# Interface edits in a nanobody against an ABM domain-containing protein

Target, an ABM domain-containing protein from Myxococcota: MANMVIAVYRPREGHEARLLEVVREHVPALRRLGLATARPPVVLRAKDGSLLEIFEWVSAEAVEKAHHHPEVQKLWARFEEVCEWTPLGALEEAKVPFSHFDLVEF

Starting nanobody: QVQLVESGGGLVQAGGSLRLSCAASGRISSILAMGWFRQAQGKEREFVATITRSGSSTYYTNSVKGRFTISRDDATNTVYLQMNSLKPEDTAIYYCAAANWAGPLRALKPEFVLYWGQGTQVTVSS

Here is the predicted structure of the unmutated complex.
């Protein structure tokens, strides 16, 4: 069963451009590996500079495979270098209805 | 809508062993990782060990590597923590955790956990 997710990445100071490059590569790589669906991701920027990536895993089993896939492990290591994962609720935008975000296009 | 029930805590002498269990029930289909955190009196809740949904990957905090083993039984939706060579510093409330985490296991934090168990006390006497 496919899973839609919202991932939130807070860039480390000075790594904003590096984070954008990792996010640009992320869903395309997952799709080539058969782990994400063909649904295009939506990437948003919050006021604090965090990126939100809204995308769809093909299944829970795909996430299981990602945990030990060498190419995904390399992507995750790059994420760890340039950002921290944060809860969606930590964003000020999560506190009000009709929140605005900047759309990020690649 | 997911319930986690821990068992197996208790009092044990240093060097001893305990096995914690966490039975998951409810709408568990969205759970992608399960694990154990612990909280000693006066301290923040800390990561102990985690296991992926099907058990293909595990990760341990350094202080328990080689002594603790996390495992799961798919038939019963139960996760276990085998704790060997227990030390007084392992004394804590141990909490079962469930998350839909889809990132590196080493980066899982308490604030990313969706469901917590009520906790089970482990006391290791010197």
């Amino acid at each position: 069963m496919a899973n839609m997710v919202i991932a939130v990445y807070r860039p480390r100071e000075g790594h904003e451009a590096r984070l954008l490059e990792v996010v640009r590569e992320h869903v395309p790589a997952l799709r080539r590996l058969g782990l994400a669906t063909a649904r295009p991701p939506v990437v948003l920027r919050a006021k604090d500079g965090s990126l939100l990536e809204i995308f769809e895993w093909v299944s829970a089993e795909a996430v299981e495979k990602a945990h030990h896939h060498p190419e995904v492990q390399k992507l995750w290591a790059r994420f760890e270098e340039v950002c921290e994962w944060t809860p969606l609720g930590a964003l000020e935008e999560a506190k009000v209805p009709f929140s605005h975000f900047d759309l990020v296009e690649f | 809508q997911v319930q986690l029930v821990e068992s197996g805590g208790g009092l044990v002498q240093a060097g001893g062993s305990l096995r914690l269990s966490c039975a998951a029930s409810g709408r568990i289909s969205s759970i992608l990782a399960m694990g154990w955190f612990r909280q000693a009196q006066g301290k923040e809740r800390e990561f102990v060990a985690t296991i992926t949904r099907s058990g293909s990957s595990t990760y341990y905090t350094n202080s328990v590597k080689g002594r603790f083993t996390i495992s799961r039984d798919d038939a019963t939706n139960t996760v276990y923590l085998q704790m060997n060579s227990l030390k007084p510093e392992d004394t804590a409330i141990y909490y079962c955790a469930a998350a839909n985490w889809a990132g590196p296991l080493r980066a899982l934090k308490p604030e990313f956990v969706l469901y917590w168990g009520q906790g089970t006390q482990v006391t290791v006497s010197s």

The target site combines a helical surface, including Ala60, Val63, Glu64, His67, His68, Trp76 and Glu80, with strand residues Trp57 and Trp85 and loop residues Thr86 and Pro87. Numbering is sequential along each chain, not by an antibody scheme, and all edited residues belong to the nanobody. Structures and outcomes alike come from comparing computed predictions, not from measurement.

## 1. Positions 55, 56, 101 and 106

This variant has asparagine in place of Gly55, threonine in place of Ser56, valine in place of Trp101 and asparagine in place of Arg106. Originally, the CDR2 pair hydrogen-bonds to target Glu64, while in CDR3 Trp101 rests on target Trp85 and Arg106 forms a salt bridge with target Glu80.

The edits are expected to weaken the complex greatly, so the starting design remains the current lead. No reliable pose emerges to show why.

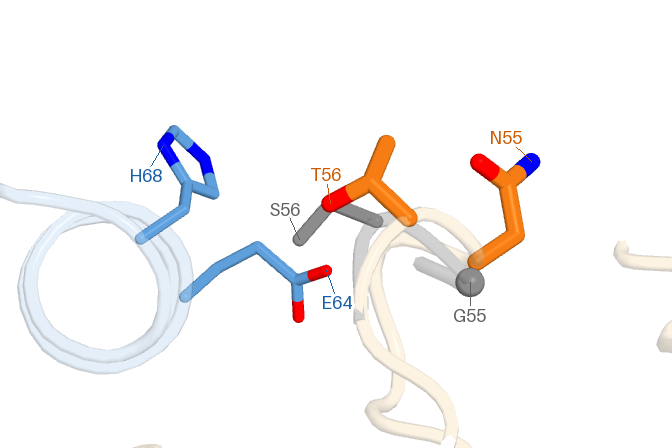
Thr56 and Asn55 overlaid on the earlier pose near target Glu64 and His68, with old side chains gray, new ones orange and target residues blue. The close-ups each come from a single predicted structure, whose polar contacts are dashed; the description keeps to bonds found in a majority of the models.

## 2. Positions 52 and 107

Histidine goes in place of Thr52, which hydrogen-bonds to target Glu64 and touches His67, and valine in place of Ala107, which lies against target Trp85. The prediction is much reduced binding. The placement is uncertain, and neither edit can be singled out.

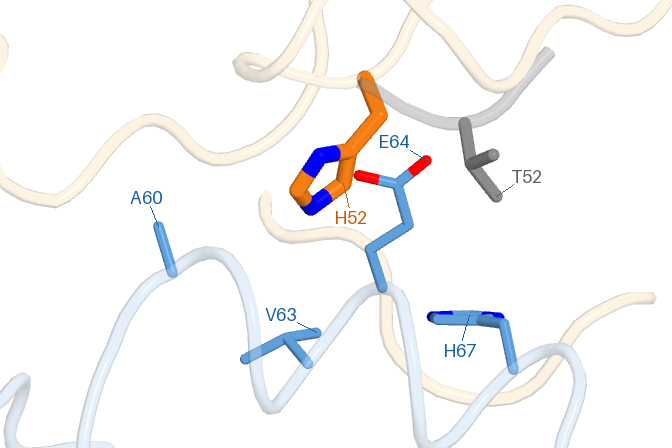
Histidine in place of Thr52, near target Glu64 and His67.

## 3. Positions 32 and 102

Aspartate goes in place of both Leu32 (CDR1), which touches target Ala60 and Val63, and Ala102 (CDR3), which touches target Trp57 and Val63. For predicted binding, the pair is beneficial, and this becomes the current lead.

Asp102 hydrogen-bonds to target Trp57, while Asp32 keeps only Val63. The nanobody's Trp101 backbone gains a bond to target His67. Longer reach at 102 may help, though that edit is not isolated.

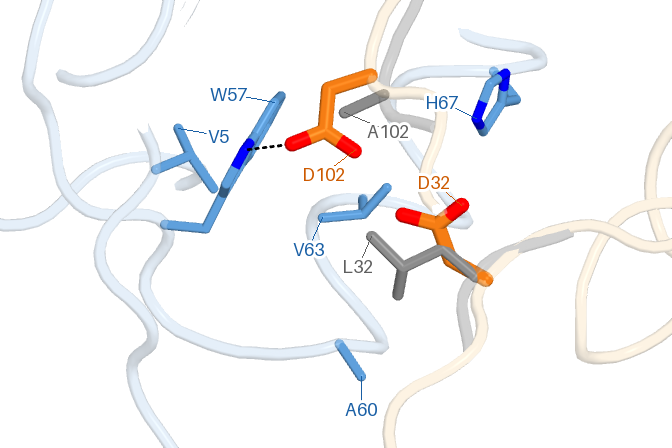
Aspartate in place of Ala102 and Leu32, near target Trp57, Ala60 and Val63.

## 4. Positions 57, 102, 103 and 106

The edits are leucine in place of Ser57, glutamate in place of Asp102, tyrosine in place of Gly103 and glutamine in place of Arg106. The old residues meet target His67, Trp57, His67 and Trp76 (faintly), and Glu80, respectively.

After these edits, predicted affinity is far lower, with no dependable pose. Crowding at 103 or the lost charge at 106 could contribute.

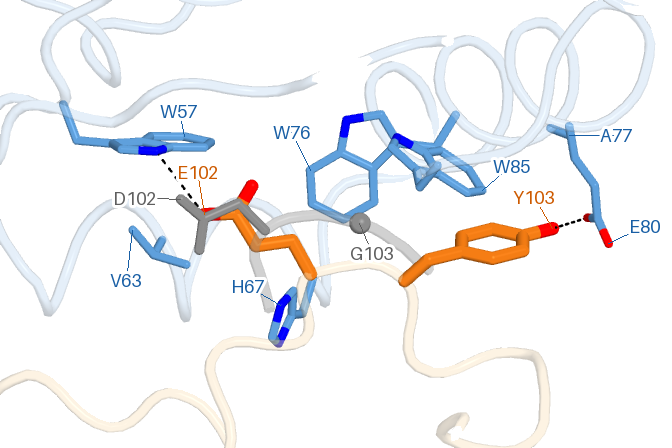
The new Glu102 and Tyr103, near target Trp57, His67 and Trp76.

## 5. Positions 56 and 112

Glycine goes in place of Ser56, which hydrogen-bonds to target Glu64 and His68, and leucine in place of Phe112 (CDR3), which covers target Trp85, Thr86 and Pro87. The pair is expected to weaken the complex.

Gly56 only grazes target His68. Leu112 keeps the same partners but may cover them less fully than an aromatic ring.

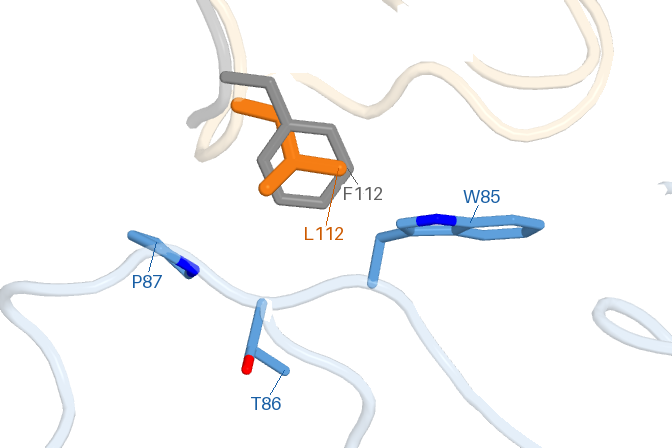
Leucine in place of Phe112, near target Trp85, Thr86 and Pro87.

## 6. Positions 54, 57, 107 and 112

CDR2 receives alanine in place of Ser54 and phenylalanine in place of Ser57, which contact target Glu64 and His67, respectively. CDR3 receives tyrosine in place of Ala107 and threonine in place of Phe112, both against target Trp85.

The prediction is sharply reduced binding. Phe57 lies on target His67 and His68, but Tyr107 and Thr112 hardly reach the target, suggesting a costly loss of packing around Trp85.

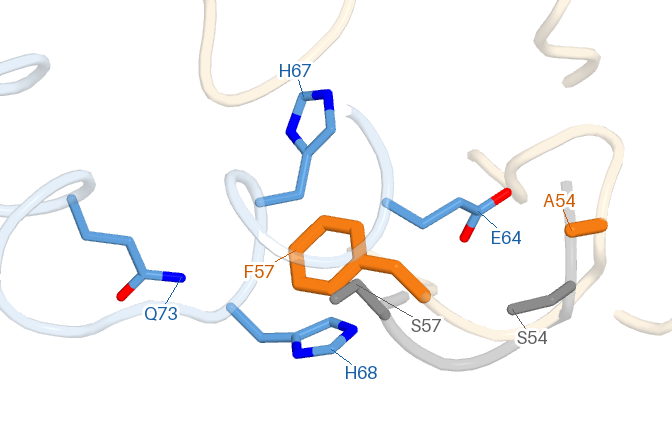
The new Phe57 and Ala54, near target Glu64, His67 and His68.

## 7. Positions 104 and 105

Leucine goes in place of Pro104, nestled among target Trp76, Glu80 and Trp85, and serine in place of Leu105, which touches target His67. For predicted binding, this is very harmful. No pose is trustworthy, but proline's compact ring plausibly suits the tryptophans better.

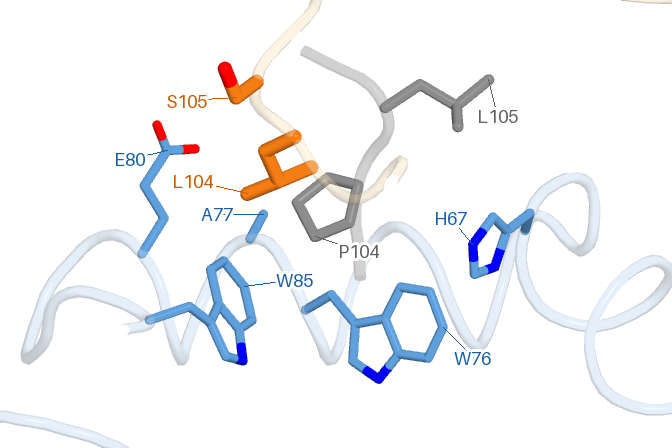
The new Leu104 and Ser105, near target His67, Trp76 and Trp85.

## 8. Positions 32, 52, 56 and 99

This variant has leucine in place of Asp32, histidine in place of Thr52, glycine in place of Ser56 and phenylalanine in place of Ala99. Asp32 touches target Val63, Thr52 and Ser56 hydrogen-bond to target Glu64, and Ala99 (CDR3) has no stable partner on the target.

After these edits, predicted affinity is higher, and all four enter the current lead. Leu32 regains target Ala60, His52 lies against target Glu64, and the Gly55 and Gly56 backbones bond to that glutamate. Phe99 makes no lasting contact. CDR2 may sit better, but no single edit can be credited.

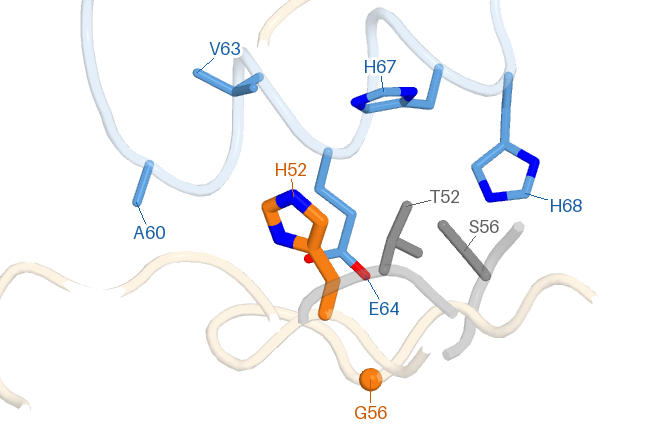
The new His52 and Gly56, near target Glu64, His67 and His68.

## 9. Position 54

Leucine goes in place of Ser54, which touches target Ala60 and Glu61 and hydrogen-bonds to Glu64. The edit is expected to leave the complex about as strong and is not kept. Leu54 retains the packing without the bond, suggesting that this bond is dispensable.

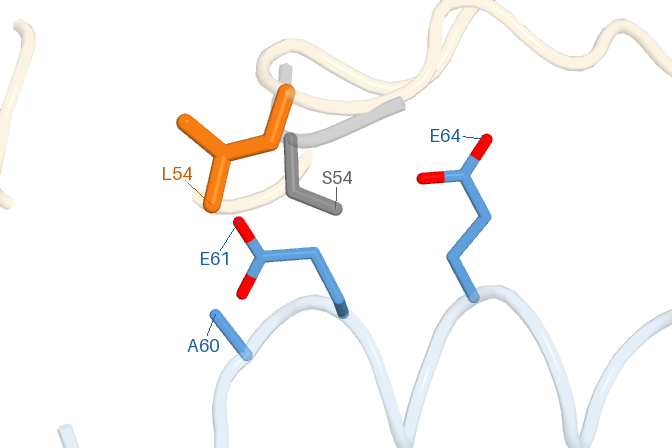
Leucine in place of Ser54, near target Ala60, Glu61 and Glu64.

## 10. Positions 52 and 102

Threonine goes in place of His52, which rests on target Glu64, and glycine in place of Asp102, which bonds to target Trp57 and touches Val63. The prediction is greatly reduced binding.

Thr52 hydrogen-bonds to target Glu64, but Gly102 loses target Trp57. Removing the side chain probably leaves a gap and may loosen CDR3.

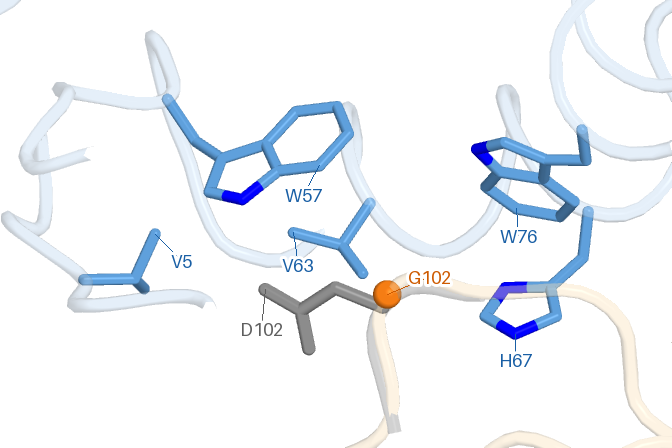
Glycine in place of Asp102, near target Trp57 and Val63.

## 11. Positions 55, 104, 107 and 112

The edits are histidine in place of Gly55, lysine in place of Pro104, isoleucine in place of Ala107 and tryptophan in place of Phe112. The old residues contact target Glu64, the Trp76 patch, Trp85 and Pro87, respectively.

For predicted binding, the set is very harmful. Without a settled pose, excess bulk is only a possible explanation.

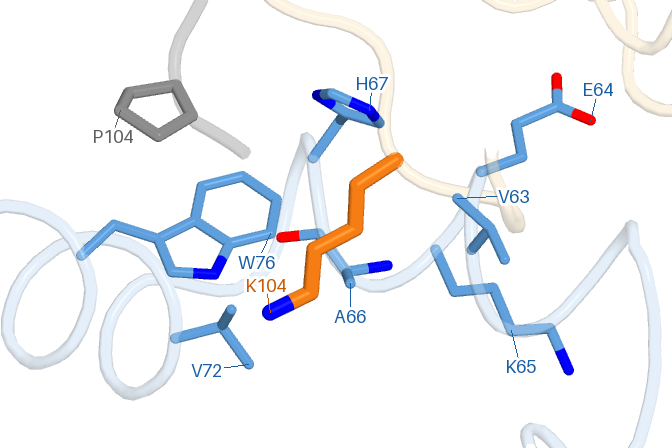
Lysine in place of Pro104, overlaid on the earlier pose with target Val63, His67 and Trp76.

## 12. Position 104

Valine goes in place of Pro104, which contacts target Trp76, Glu80 and Trp85. After this edit, predicted affinity is far lower, and no clear pose remains. Since valine is also small and nonpolar, proline's ring shape or backbone restraint probably matters.

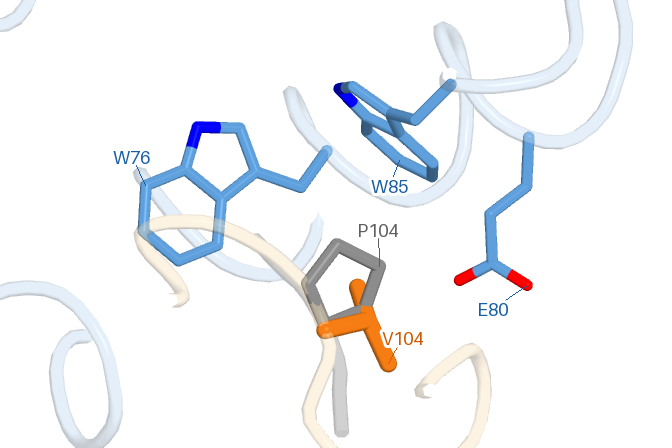
Valine in place of Pro104, near target Trp76, Glu80 and Trp85.

## 13. Positions 52 and 106

Threonine goes in place of His52, against target Glu64, and serine in place of Arg106, salt-bridged to target Glu80. The pair is expected to weaken the complex.

Both new residues hydrogen-bond to those same partners, but the salt bridge and some neighboring CDR2 contacts disappear. Either loss could matter.

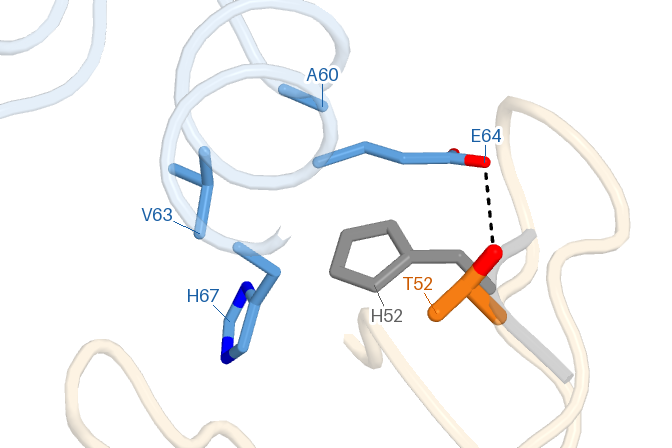
Threonine in place of His52, near target Glu64 and His67.

## 14. Positions 32, 56, 58 and 103

Isoleucine goes in place of Leu32 and Thr58, and threonine in place of Gly56 and Gly103. Leu32 touches target Ala60 and Val63, Gly56 bonds to target Glu64, and Thr58 and Gly103 only brush the target.

The prediction is much reduced binding. Ile32 loses most packing, Ile58 has no stable contact, Thr56 bonds to target Glu64 and Thr103 meets target Trp85. The branched side chains may shift the loops, since Ser54 and Gly55 also lose contacts with the target.

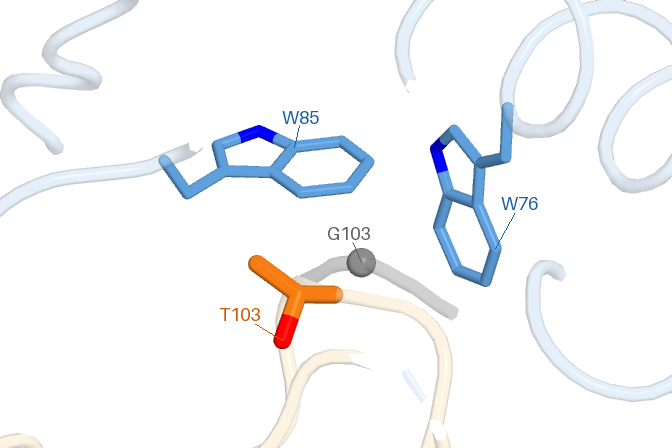
Threonine in place of Gly103, near target Trp76 and Trp85.

## 15. Position 33

Leucine goes in place of Ala33, a CDR1 residue without consistent target contact. For predicted binding, the edit is beneficial, and it joins the current lead.

Leu33 only grazes target His67, but nanobody Leu105 now packs there and Arg106 bonds to target Gln73, while nanobody Tyr59 loses its contacts. The gain may be indirect, through support of CDR3.

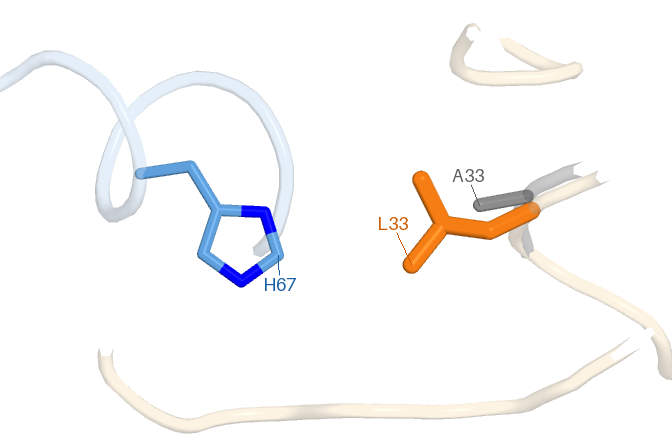
Leucine in place of Ala33, near target His67.

## 16. Position 102

Glutamate goes in place of Asp102, which touches and hydrogen-bonds to target Trp57. After this edit, predicted affinity is about the same, and aspartate stays. Glu102 lies against target Trp57 and Val63 without the bond, so packing may compensate.

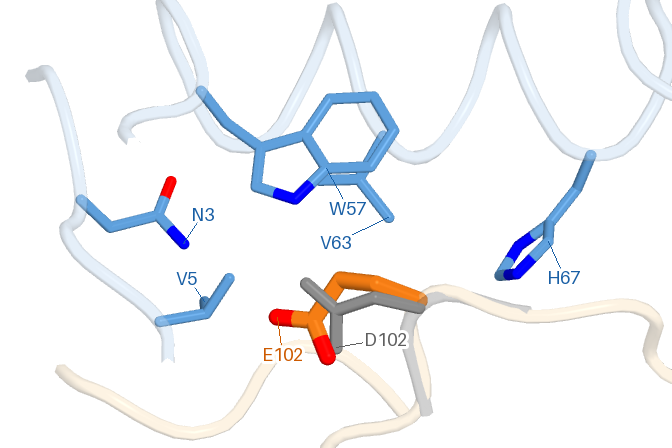
Glutamate in place of Asp102, near target Trp57 and Val63.

## 17. Positions 56, 57, 102 and 105

This variant has leucine in place of Gly56, asparagine in place of Ser57, glutamate in place of Asp102 and phenylalanine in place of Leu105. Gly56 bonds to target Glu64 and Ser57 to target Glu64 and His68; the others touch target Trp57 and His67, respectively.

The set is expected to weaken the complex. Glu102 and Phe105 keep those partners, but nanobody positions 55 to 57 lose their backbone bonds to target Glu64, the likelier cause.

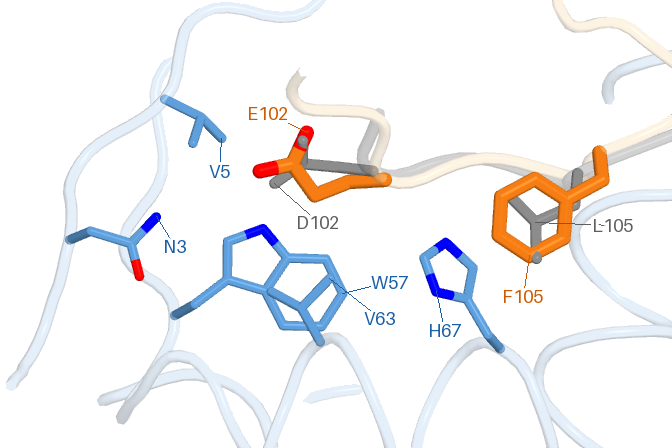
The new Glu102 and Phe105, near target Trp57, Val63 and His67.

## 18. Positions 54, 55, 104 and 105

The edits are alanine in place of Ser54, glutamine in place of Gly55, lysine in place of Pro104 and aspartate in place of Leu105. The first two old residues bond to target Glu64, Pro104 meets target Trp76 and Trp85, and Leu105 touches target His67.

The prediction is greatly reduced binding, with no credible placement. Given variant 12, losing proline could suffice.

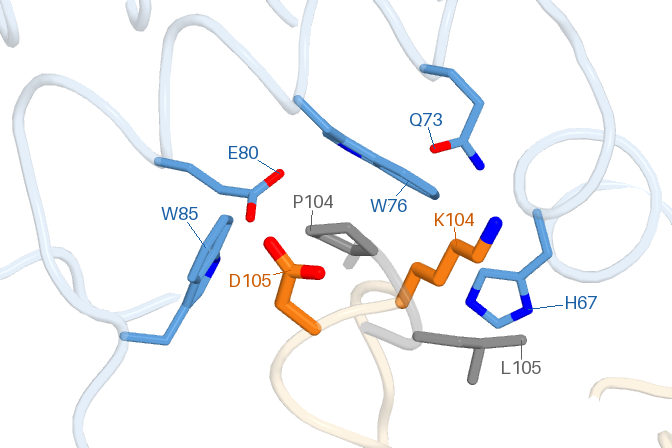
The new Lys104 and Asp105, overlaid on the earlier pose near target His67, Trp76 and Trp85.

## 19. Positions 103 and 107

Aspartate goes in place of Gly103, whose backbone bonds to target His67, and methionine in place of Ala107, against target Trp85. For predicted binding, the pair is very harmful. The pose is unresolved, but either position may lack room for a larger residue.

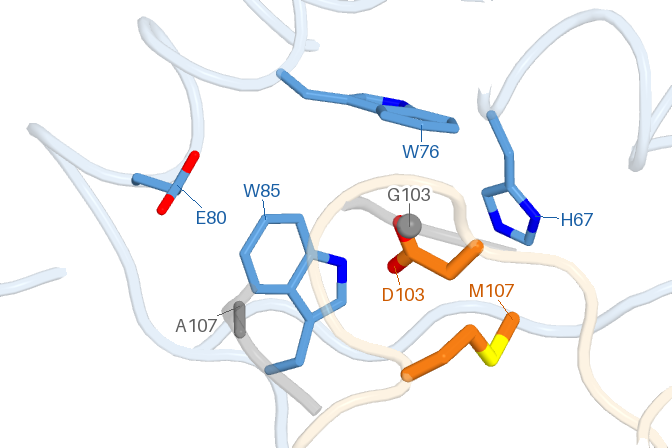
The new Asp103 and Met107, near target His67, Trp76, Glu80 and Trp85.

## The final design and what the target favors

The best design is variant 15: QVQLVESGGGLVQAGGSLRLSCAASGRISSILLMGWFRQAQGKEREFVATIHRSGGSTYYTNSVKGRFTISRDDATNTVYLQMNSLKPEDTAIYYCAAFNWDGPLRALKPEFVLYWGQGTQVTVSS

It differs from the start by Leu33, His52, Gly56, Phe99 and Asp102. Its predicted binding is far better, and its interface is modelled with confidence.

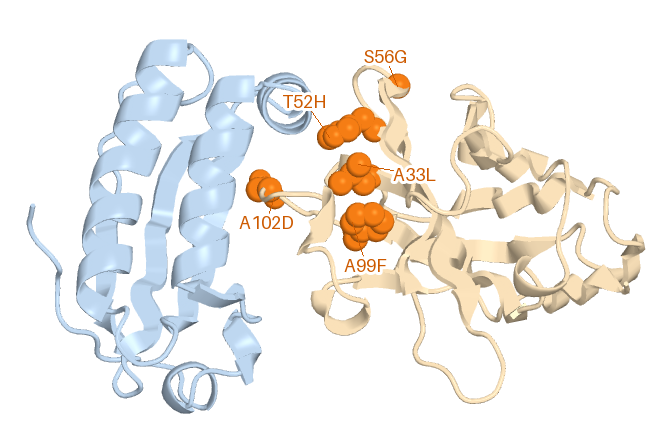
The final complex, with the target pale blue, the nanobody pale orange and side chains that differ from the start as orange spheres.

The predictions favor a CDR3 fitted closely to the target's tryptophans. The clearest requirement is proline at 104, against target Trp76 and Trp85. Position 102 takes aspartate or glutamate to reach target Trp57. Combined edits also suggest keeping arginine at 106 opposite target Glu80 and phenylalanine at 112 over target Trp85 to Pro87.

Along the helix, the predictions favor a CDR2 whose backbone cradles target Glu64, with histidine at 52, glycines at 55 and 56 and serine at 57; position 54 accepts serine or leucine. In CDR1, leucine at 32 covers target Ala60 and Val63, and leucine at 33 helps despite little direct contact.

They argue against replacing Pro104 and, less certainly because the edits come in groups, against enlarging Gly55, Gly103 or Ala107 or removing the side chain at 102.